Target, a meromycolate extension acyl carrier protein from Alphaproteobacteria: MTREAIFNDLNEIFADVLDLGDLSLTEATIADDVEEWDSLSHIRLVVSIEQHYGFKFTTAEIEALKSVGDLVDCIQKKTG

Starting nanobody, numbered sequentially along the chain: EVQLVESGGGLVQAGGSLRLSCVASGITVEDAVLAWYRQPPGNERDWVATIYRGIAVYADSVKGRFTVSRDNAKNTLYLQMNSLEPEDTATYYCWDEFKRIWGQGTLVTVSS

Folding the sequences together gives this model.
């Protein structure tokens, strides 16, 4: 999948899980940039992404996700 | 058919410890997103901890004192509560995030 397509998907997933109306994610976005993105919602986001794309992150991948760019990189590799 | 049953609640002195159990049926705890919530008397349910595939996350109020774990062979979720304080008094509920099922709760009372 293209990075643009993945970003479009993630904007919708994040908005839904975090209960936000409007969200524009960038490569550099981290949890500290989004107040609603905390440790609990991080797990919820991971599960929603897994359900959307039909794959599972490994535990190591989940722990290594620091930015949306890292997340998109991982999704691109697993859907690839 | 999905059922979560909590146990292990009771009366404990401040500074003490308790371990709560949540026995699951109809799901496999290894594959589930499971959580503990608690409801203090007269208040709303508050999130305590969530576990998914070896990753556990905690509310700030319990971090360092509470540990969530699971026993896949017994299909059971645990909450180890140490250094208990009176404000930890609540009914504790097991929650399956994906199936959206609550257990019946187990009461924990922490006396000073």
């Amino acid at each position: 999948m293209t990075r643009e397509a993945i970003f479009n998907d993630l904007n919708e997933i994040f908005a839904d899980v975090l209960d936000l109306g409007d969200l524009s994610l960038t490569e550099a976005t981290i949890a500290d940039d989004v107040e609603e993105w905390d440790s609990l919602s991080h797990i919820r986001l991971v599960v929603s992404i897994e359900q959307h794309y039909g794959f599972k992150f490994t535990t190591a991948e989940i722990e290594a996700l620091k930015s949306v760019g890292d997340l998109v990189d991982c999704i691109q590799k697993k859907t690839g | 058919e999905v059922q979560l049953v909590e146990s292990g609640g009771g009366l404990v002195q401040a500074g003490g410890s308790l371990r709560l159990s949540c026995v699951a049926s109809g799901i496999t705890v290894e594959d589930a997103v499971l959580a503990w919530y608690r409801q203090p008397p007269g208040n709303e349910r508050d999130w305590v901890a969530t576990i998914y595939r070896g990753i556990a996350v905690y509310a700030d109020s319990v971090k360092g004192r509470f540990t969530v774990s699971r026993d896949n062979a017994k299909n059971t979720l645990y909450l180890q509560m140490n250094s208990l304080e009176p404000e930890d008094t609540a009914t504790y509920y097991c929650w399956d995030e994906f199936k959206r099922i609550w257990g019946q709760g187990t009461l924990v009372t922490v006396s000073s």

All structures and binding outcomes described here were computed, and none was measured experimentally.

## Variant 1: F98M

F98M ranked better than the starting design and became the current lead. This CDR3 residue had rested against the target's Q51, whereas methionine packed on V47. A flexible, nonpolar side chain may suit that hydrophobic spot on the helix.

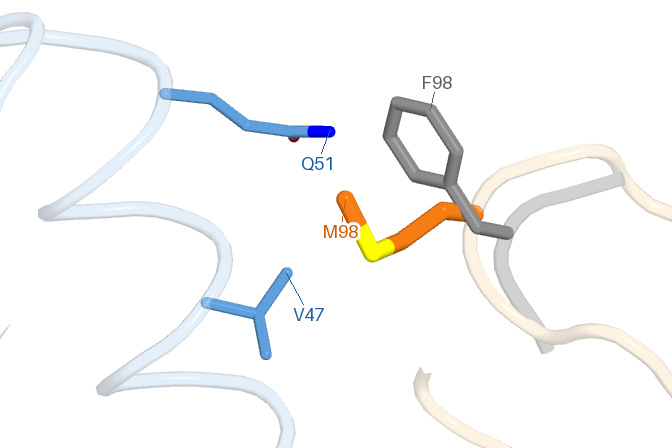
F98M near target V47 and Q51, with the old side chain in gray, the new one in orange and target residues in blue. Only one of the repeated predictions is pictured each time, with dashes for its possible hydrogen bonds; only those that persist from model to model count as bonds in the text.

## Variant 2: I55L+M98F+R100K

Predicted affinity fell with I55L+M98F+R100K. In CDR2, leucine 55 kept the target's I43 and I62 but lost T59. The restored F98 touched target V47 and Q51, and neither residue at 100 made a stable contact. Undoing the earlier gain at 98 could explain the drop, though position 55 may have contributed.

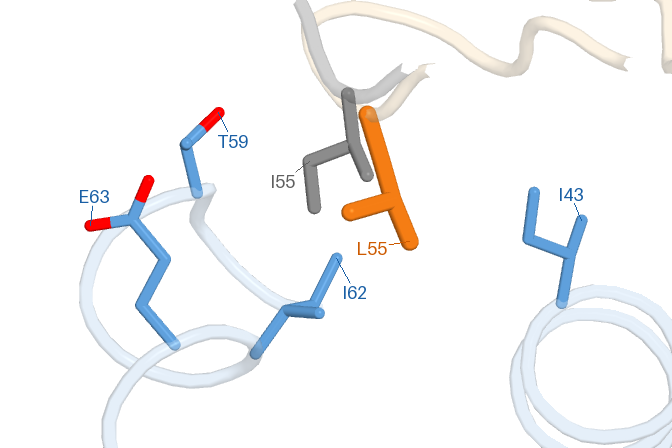
I55L beside target I43, T59, I62 and E63.

## Variant 3: V57N

V57N ranked far worse than the current lead. In CDR2, valine had packed against the target's S39 and I43; with asparagine, the complex could not be modelled reliably. A polar amide probably fits poorly against the isoleucine.

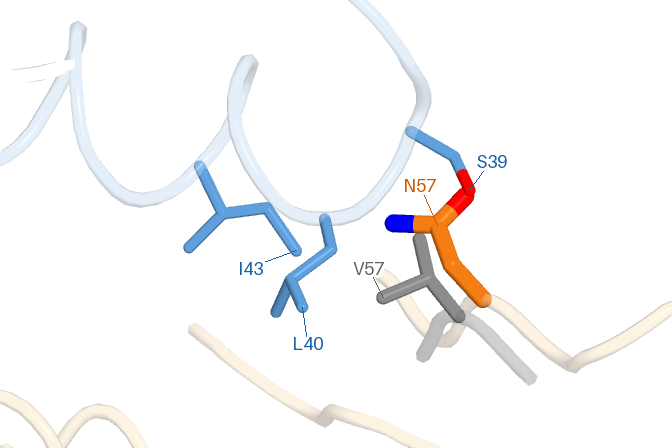
V57N with target S39, L40 and I43.

## Variant 4: D31N+T50E+I55V

With D31N+T50E+I55V, predicted affinity fell sharply and no dependable binding arrangement emerged. In the lead, CDR1 residue D31 had only grazed target K56, while CDR2 residues T50 and I55 covered target L40 and I43, T59 and I62, respectively. Placing a charge against L40 is a plausible cause, but T50E was not tested alone.

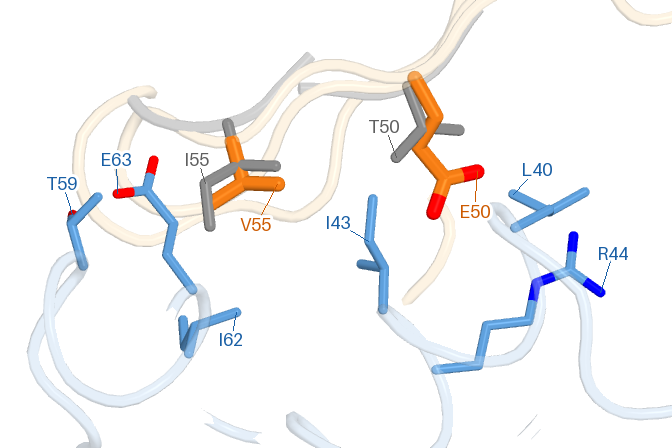
I55V and T50E among target L40, I43, R44, T59, I62 and E63.

## Variant 5: Y52L+I55V

Y52L+I55V ranked about level with the current lead, which stayed in place. In CDR2, Y52 had packed on target I43, V47 and E50 and hydrogen-bonded to E50. Leucine instead lay against I43, V46 and I62. Valine 55 lost target I43, and the binder's M98 picked up Q51. The new hydrophobic packing may have offset the missing hydrogen bond.

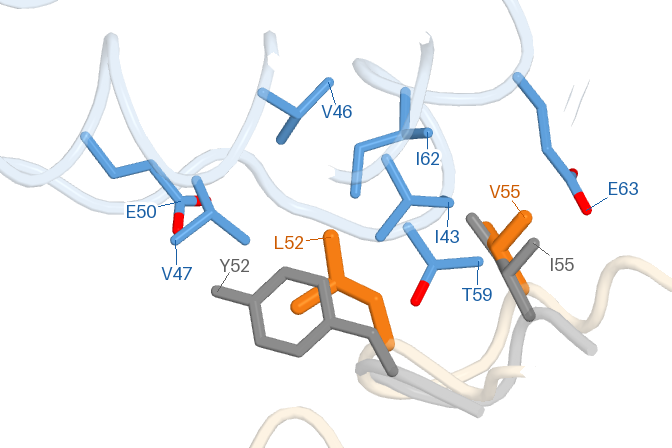
Y52L and I55V near target I43, V46, V47, E50, T59, I62 and E63.

## Variant 6: Y52F

On its own, Y52F ranked worse. The ring packed on target I43, V46 and V47 but lost E50, and the binder's R53 gained contact with K56. The hydroxyl therefore seems useful on an aromatic ring here, although variant 5 had held level without that hydrogen bond.

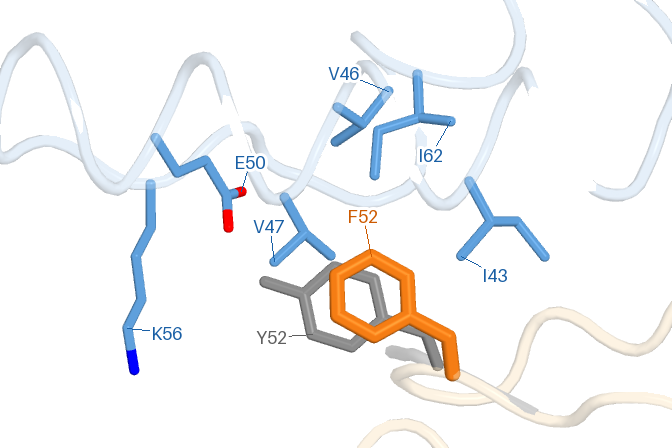
Y52F with target I43, V46, V47, E50, K56 and I62.

## Variant 7: R53Y+V57I

Predicted affinity fell for R53Y+V57I. In CDR2, tyrosine 53 gave up arginine's hydrogen bond to the target's F57 backbone, bonding to E50 and packing on I62 instead. Isoleucine 57 kept valine's partners. The binder's Y52 lost target V47 and E50, which may have outweighed new contacts made by binder D31, T50 and M98.

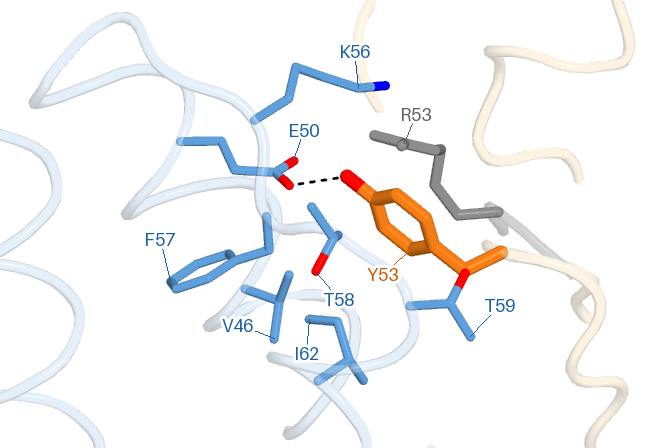
R53Y near target V46, E50, K56, F57, T59 and I62.

## Variant 8: V33F+R53K

V33F+R53K ranked better and took over as the current lead. In CDR1, valine 33 had reached only target V47, while phenylalanine spread across I43, R44 and V47. Lysine 53 traded the bond to the target's F57 backbone for packing on I62, and binder G54 gained a backbone hydrogen bond to T59. The ring's broader coverage is a likely benefit, but the mutations were not separated.

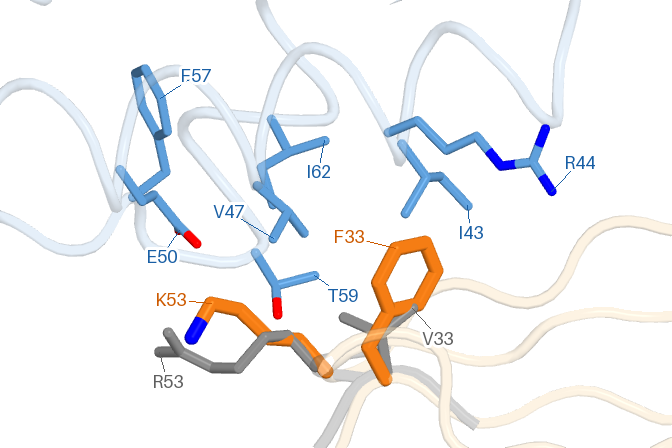
R53K and V33F with target I43, R44, V47, E50, F57, T59 and I62.

## Variant 9: I55M

I55M lowered predicted affinity. Methionine kept target I43 and I62 and reached V46, but left T59 and E63, and binder G54 lost its bond to T59. Binder K53 gained a salt bridge to target E50 and a bond to the F57 backbone, and V57 reached L40. These gains apparently did not make up for the loosened hold around T59.

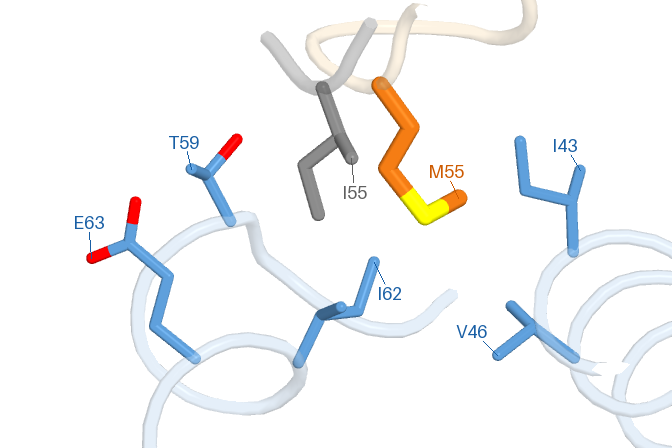
I55M beside target I43, V46, T59, I62 and E63.

## Variant 10: G54V+I55M+V57A

Predicted affinity rose with G54V+I55M+V57A, making this the current lead. Valine 54 packed on target T59 in place of glycine's backbone bond, M55 again sat on I43, V46 and I62, and alanine 57 touched S39 and L40 rather than S39 and I43. Since I55M alone had ranked worse, one or both companions evidently mattered, perhaps by covering T59 again or making room in CDR2.

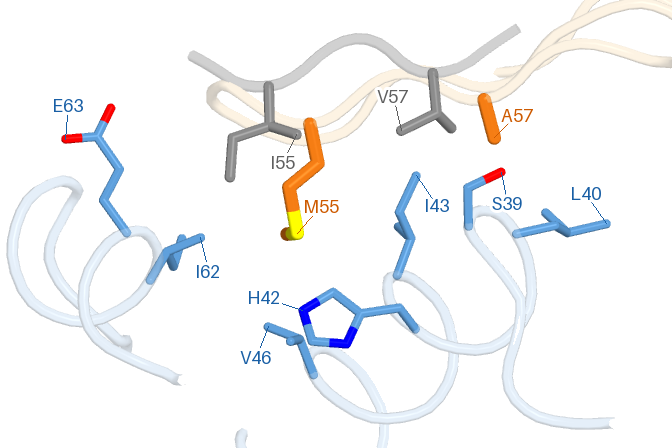
I55M and V57A among target S39, L40, I43, V46, I62 and E63.

## Variant 11: A57R

A57R ranked far worse. Arginine hydrogen-bonded to the target's S39 backbone and packed on S39 and I43, but lost alanine's contact with L40. A long, charged side chain probably costs more at this partly hydrophobic site than the hydrogen bond returns.

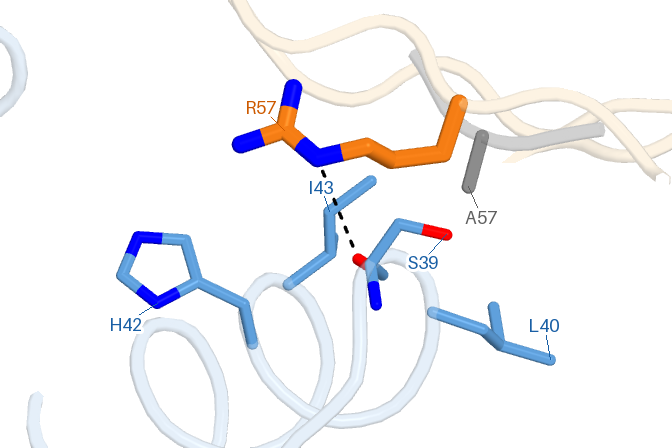
A57R with target S39, L40, H42 and I43.

## Variant 12: F33M+A57Y

F33M+A57Y brought a steep fall in predicted affinity, and the nanobody could not be placed with confidence. The mutations removed the ring covering target I43, R44 and V47 and put a bulky residue where alanine had met S39 and L40. Either could have been responsible.

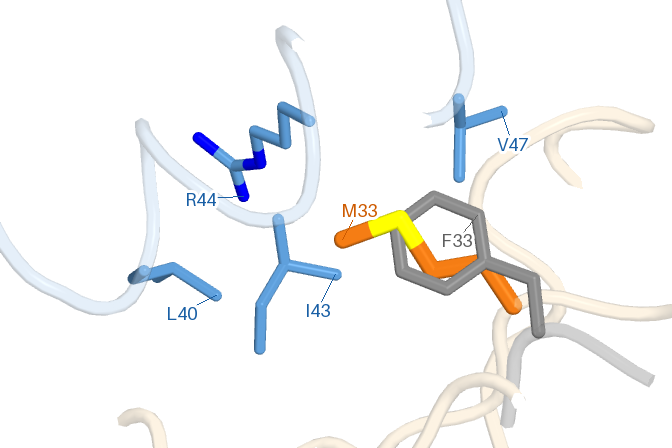
F33M near target L40, I43, R44 and V47.

## Variant 13: T50S+K53A

T50S+K53A ranked better and became the current lead. Serine 50 only brushed target L40 and I43, where threonine had packed on L40. In the preceding lead, K53 had formed a salt bridge with target E50, bonded to the F57 backbone and packed on I62; alanine kept just a faint touch on I62. The contacts do not explain the improvement.

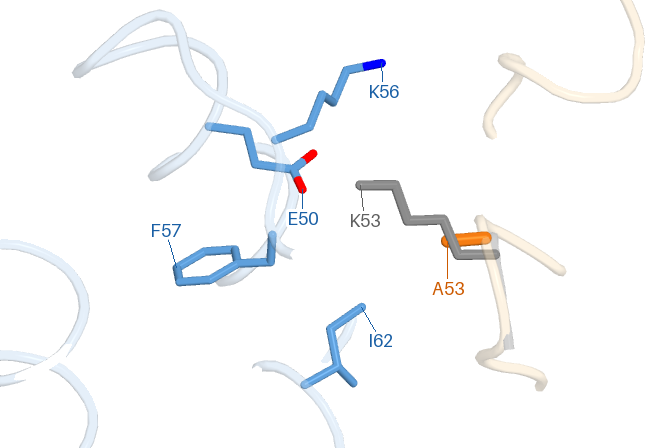
K53A with target E50, K56, F57 and I62.

## Variant 14: F33P+V54D

Predicted affinity fell a long way with F33P+V54D. Proline 33 retained target V47 but lost I43 and R44. Aspartate 54 stayed on T59, lost valine's contact with I62 and brought a negative charge close to target E63. Reduced packing and charge repulsion probably outweighed new contacts from binder D31, Y37 and M98.

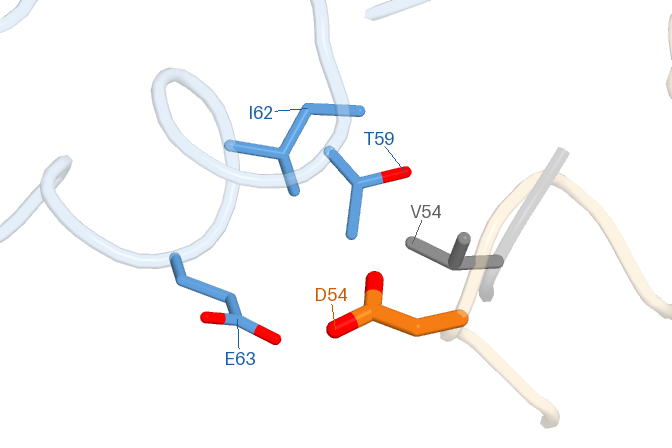
V54D beside target T59, I62 and E63.

## Variant 15: F33H+V54Y

F33H+V54Y ranked far below the current lead. The smaller, more polar ring of histidine 33 touched only target I43, and tyrosine 54 kept T59 without I62. Both positions lost hydrophobic contact, so the cost cannot be assigned to either.

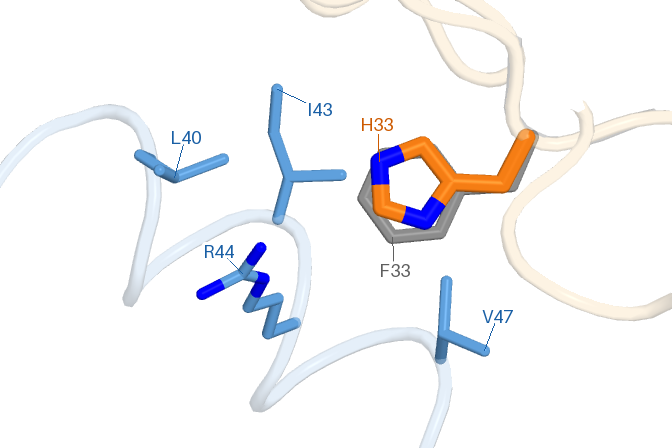
F33H with target L40, I43, R44 and V47.

## Variant 16: F33L+V54D+A57V

For F33L+V54D+A57V, predicted affinity dropped steeply. Leucine 33 held target I43 and V47 but not R44, and aspartate 54 hydrogen-bonded to T59 while losing I62. Valine 57 added target I43, and binder E97 gained packing on R44. The losses at 33 and 54 resembled those in the previous two variants and may again have dominated.

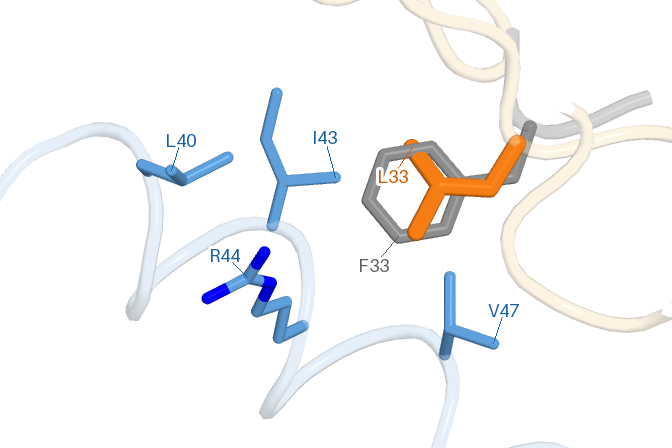
F33L near target L40, I43, R44 and V47.

## Final design

Variant 13 was the best overall, ranking far better than the start with a confidently predicted interface. It carried V33F+T50S+K53A+G54V+I55M+V57A+F98M, position 53 having passed from arginine through lysine to alanine.

Final sequence: EVQLVESGGGLVQAGGSLRLSCVASGITVEDAFLAWYRQPPGNERDWVASIYAVMAAYADSVKGRFTVSRDNAKNTLYLQMNSLEPEDTATYYCWDEMKRIWGQGTLVTVSS

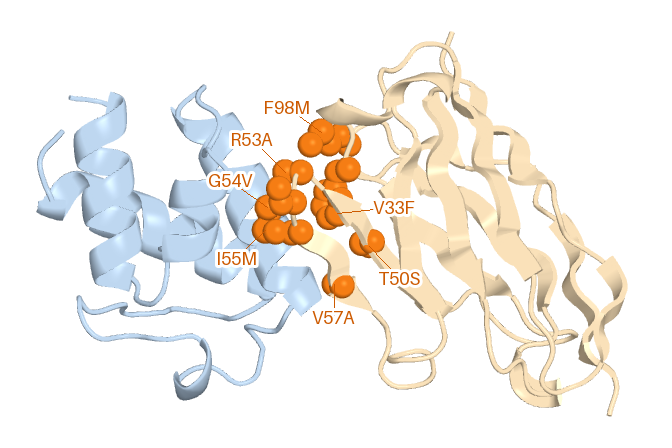
The final complex, with the target in pale blue, the binder in pale orange and side chains that differ from the start as orange spheres.

## What the target wants

The predictions favored nonpolar coverage of the target's L40, I43, V46, V47 and I62. Binder F33 spanned target I43, R44 and V47, and every variant replacing that phenylalanine ranked far worse, though always alongside other mutations. Binder M98 covered V47 and framework W47 covered L40. Binder V54 and M55 together covered T59, I62, I43 and V46, with methionine favored only in combination.

The main polar contacts were binder Y52's hydrogen bond to target E50 and binder E97's salt bridge to R44, although E97 was never varied. The target's E50 did not appear to need a positive partner at binder position 53.

The predictions also favored a small, nonpolar residue at binder position 57, facing target S39 and L40; asparagine and arginine there were each very costly. On less direct evidence, they argued against glutamate at binder 50, beside L40, and against aspartate or tyrosine at binder 54, where valine reached I62.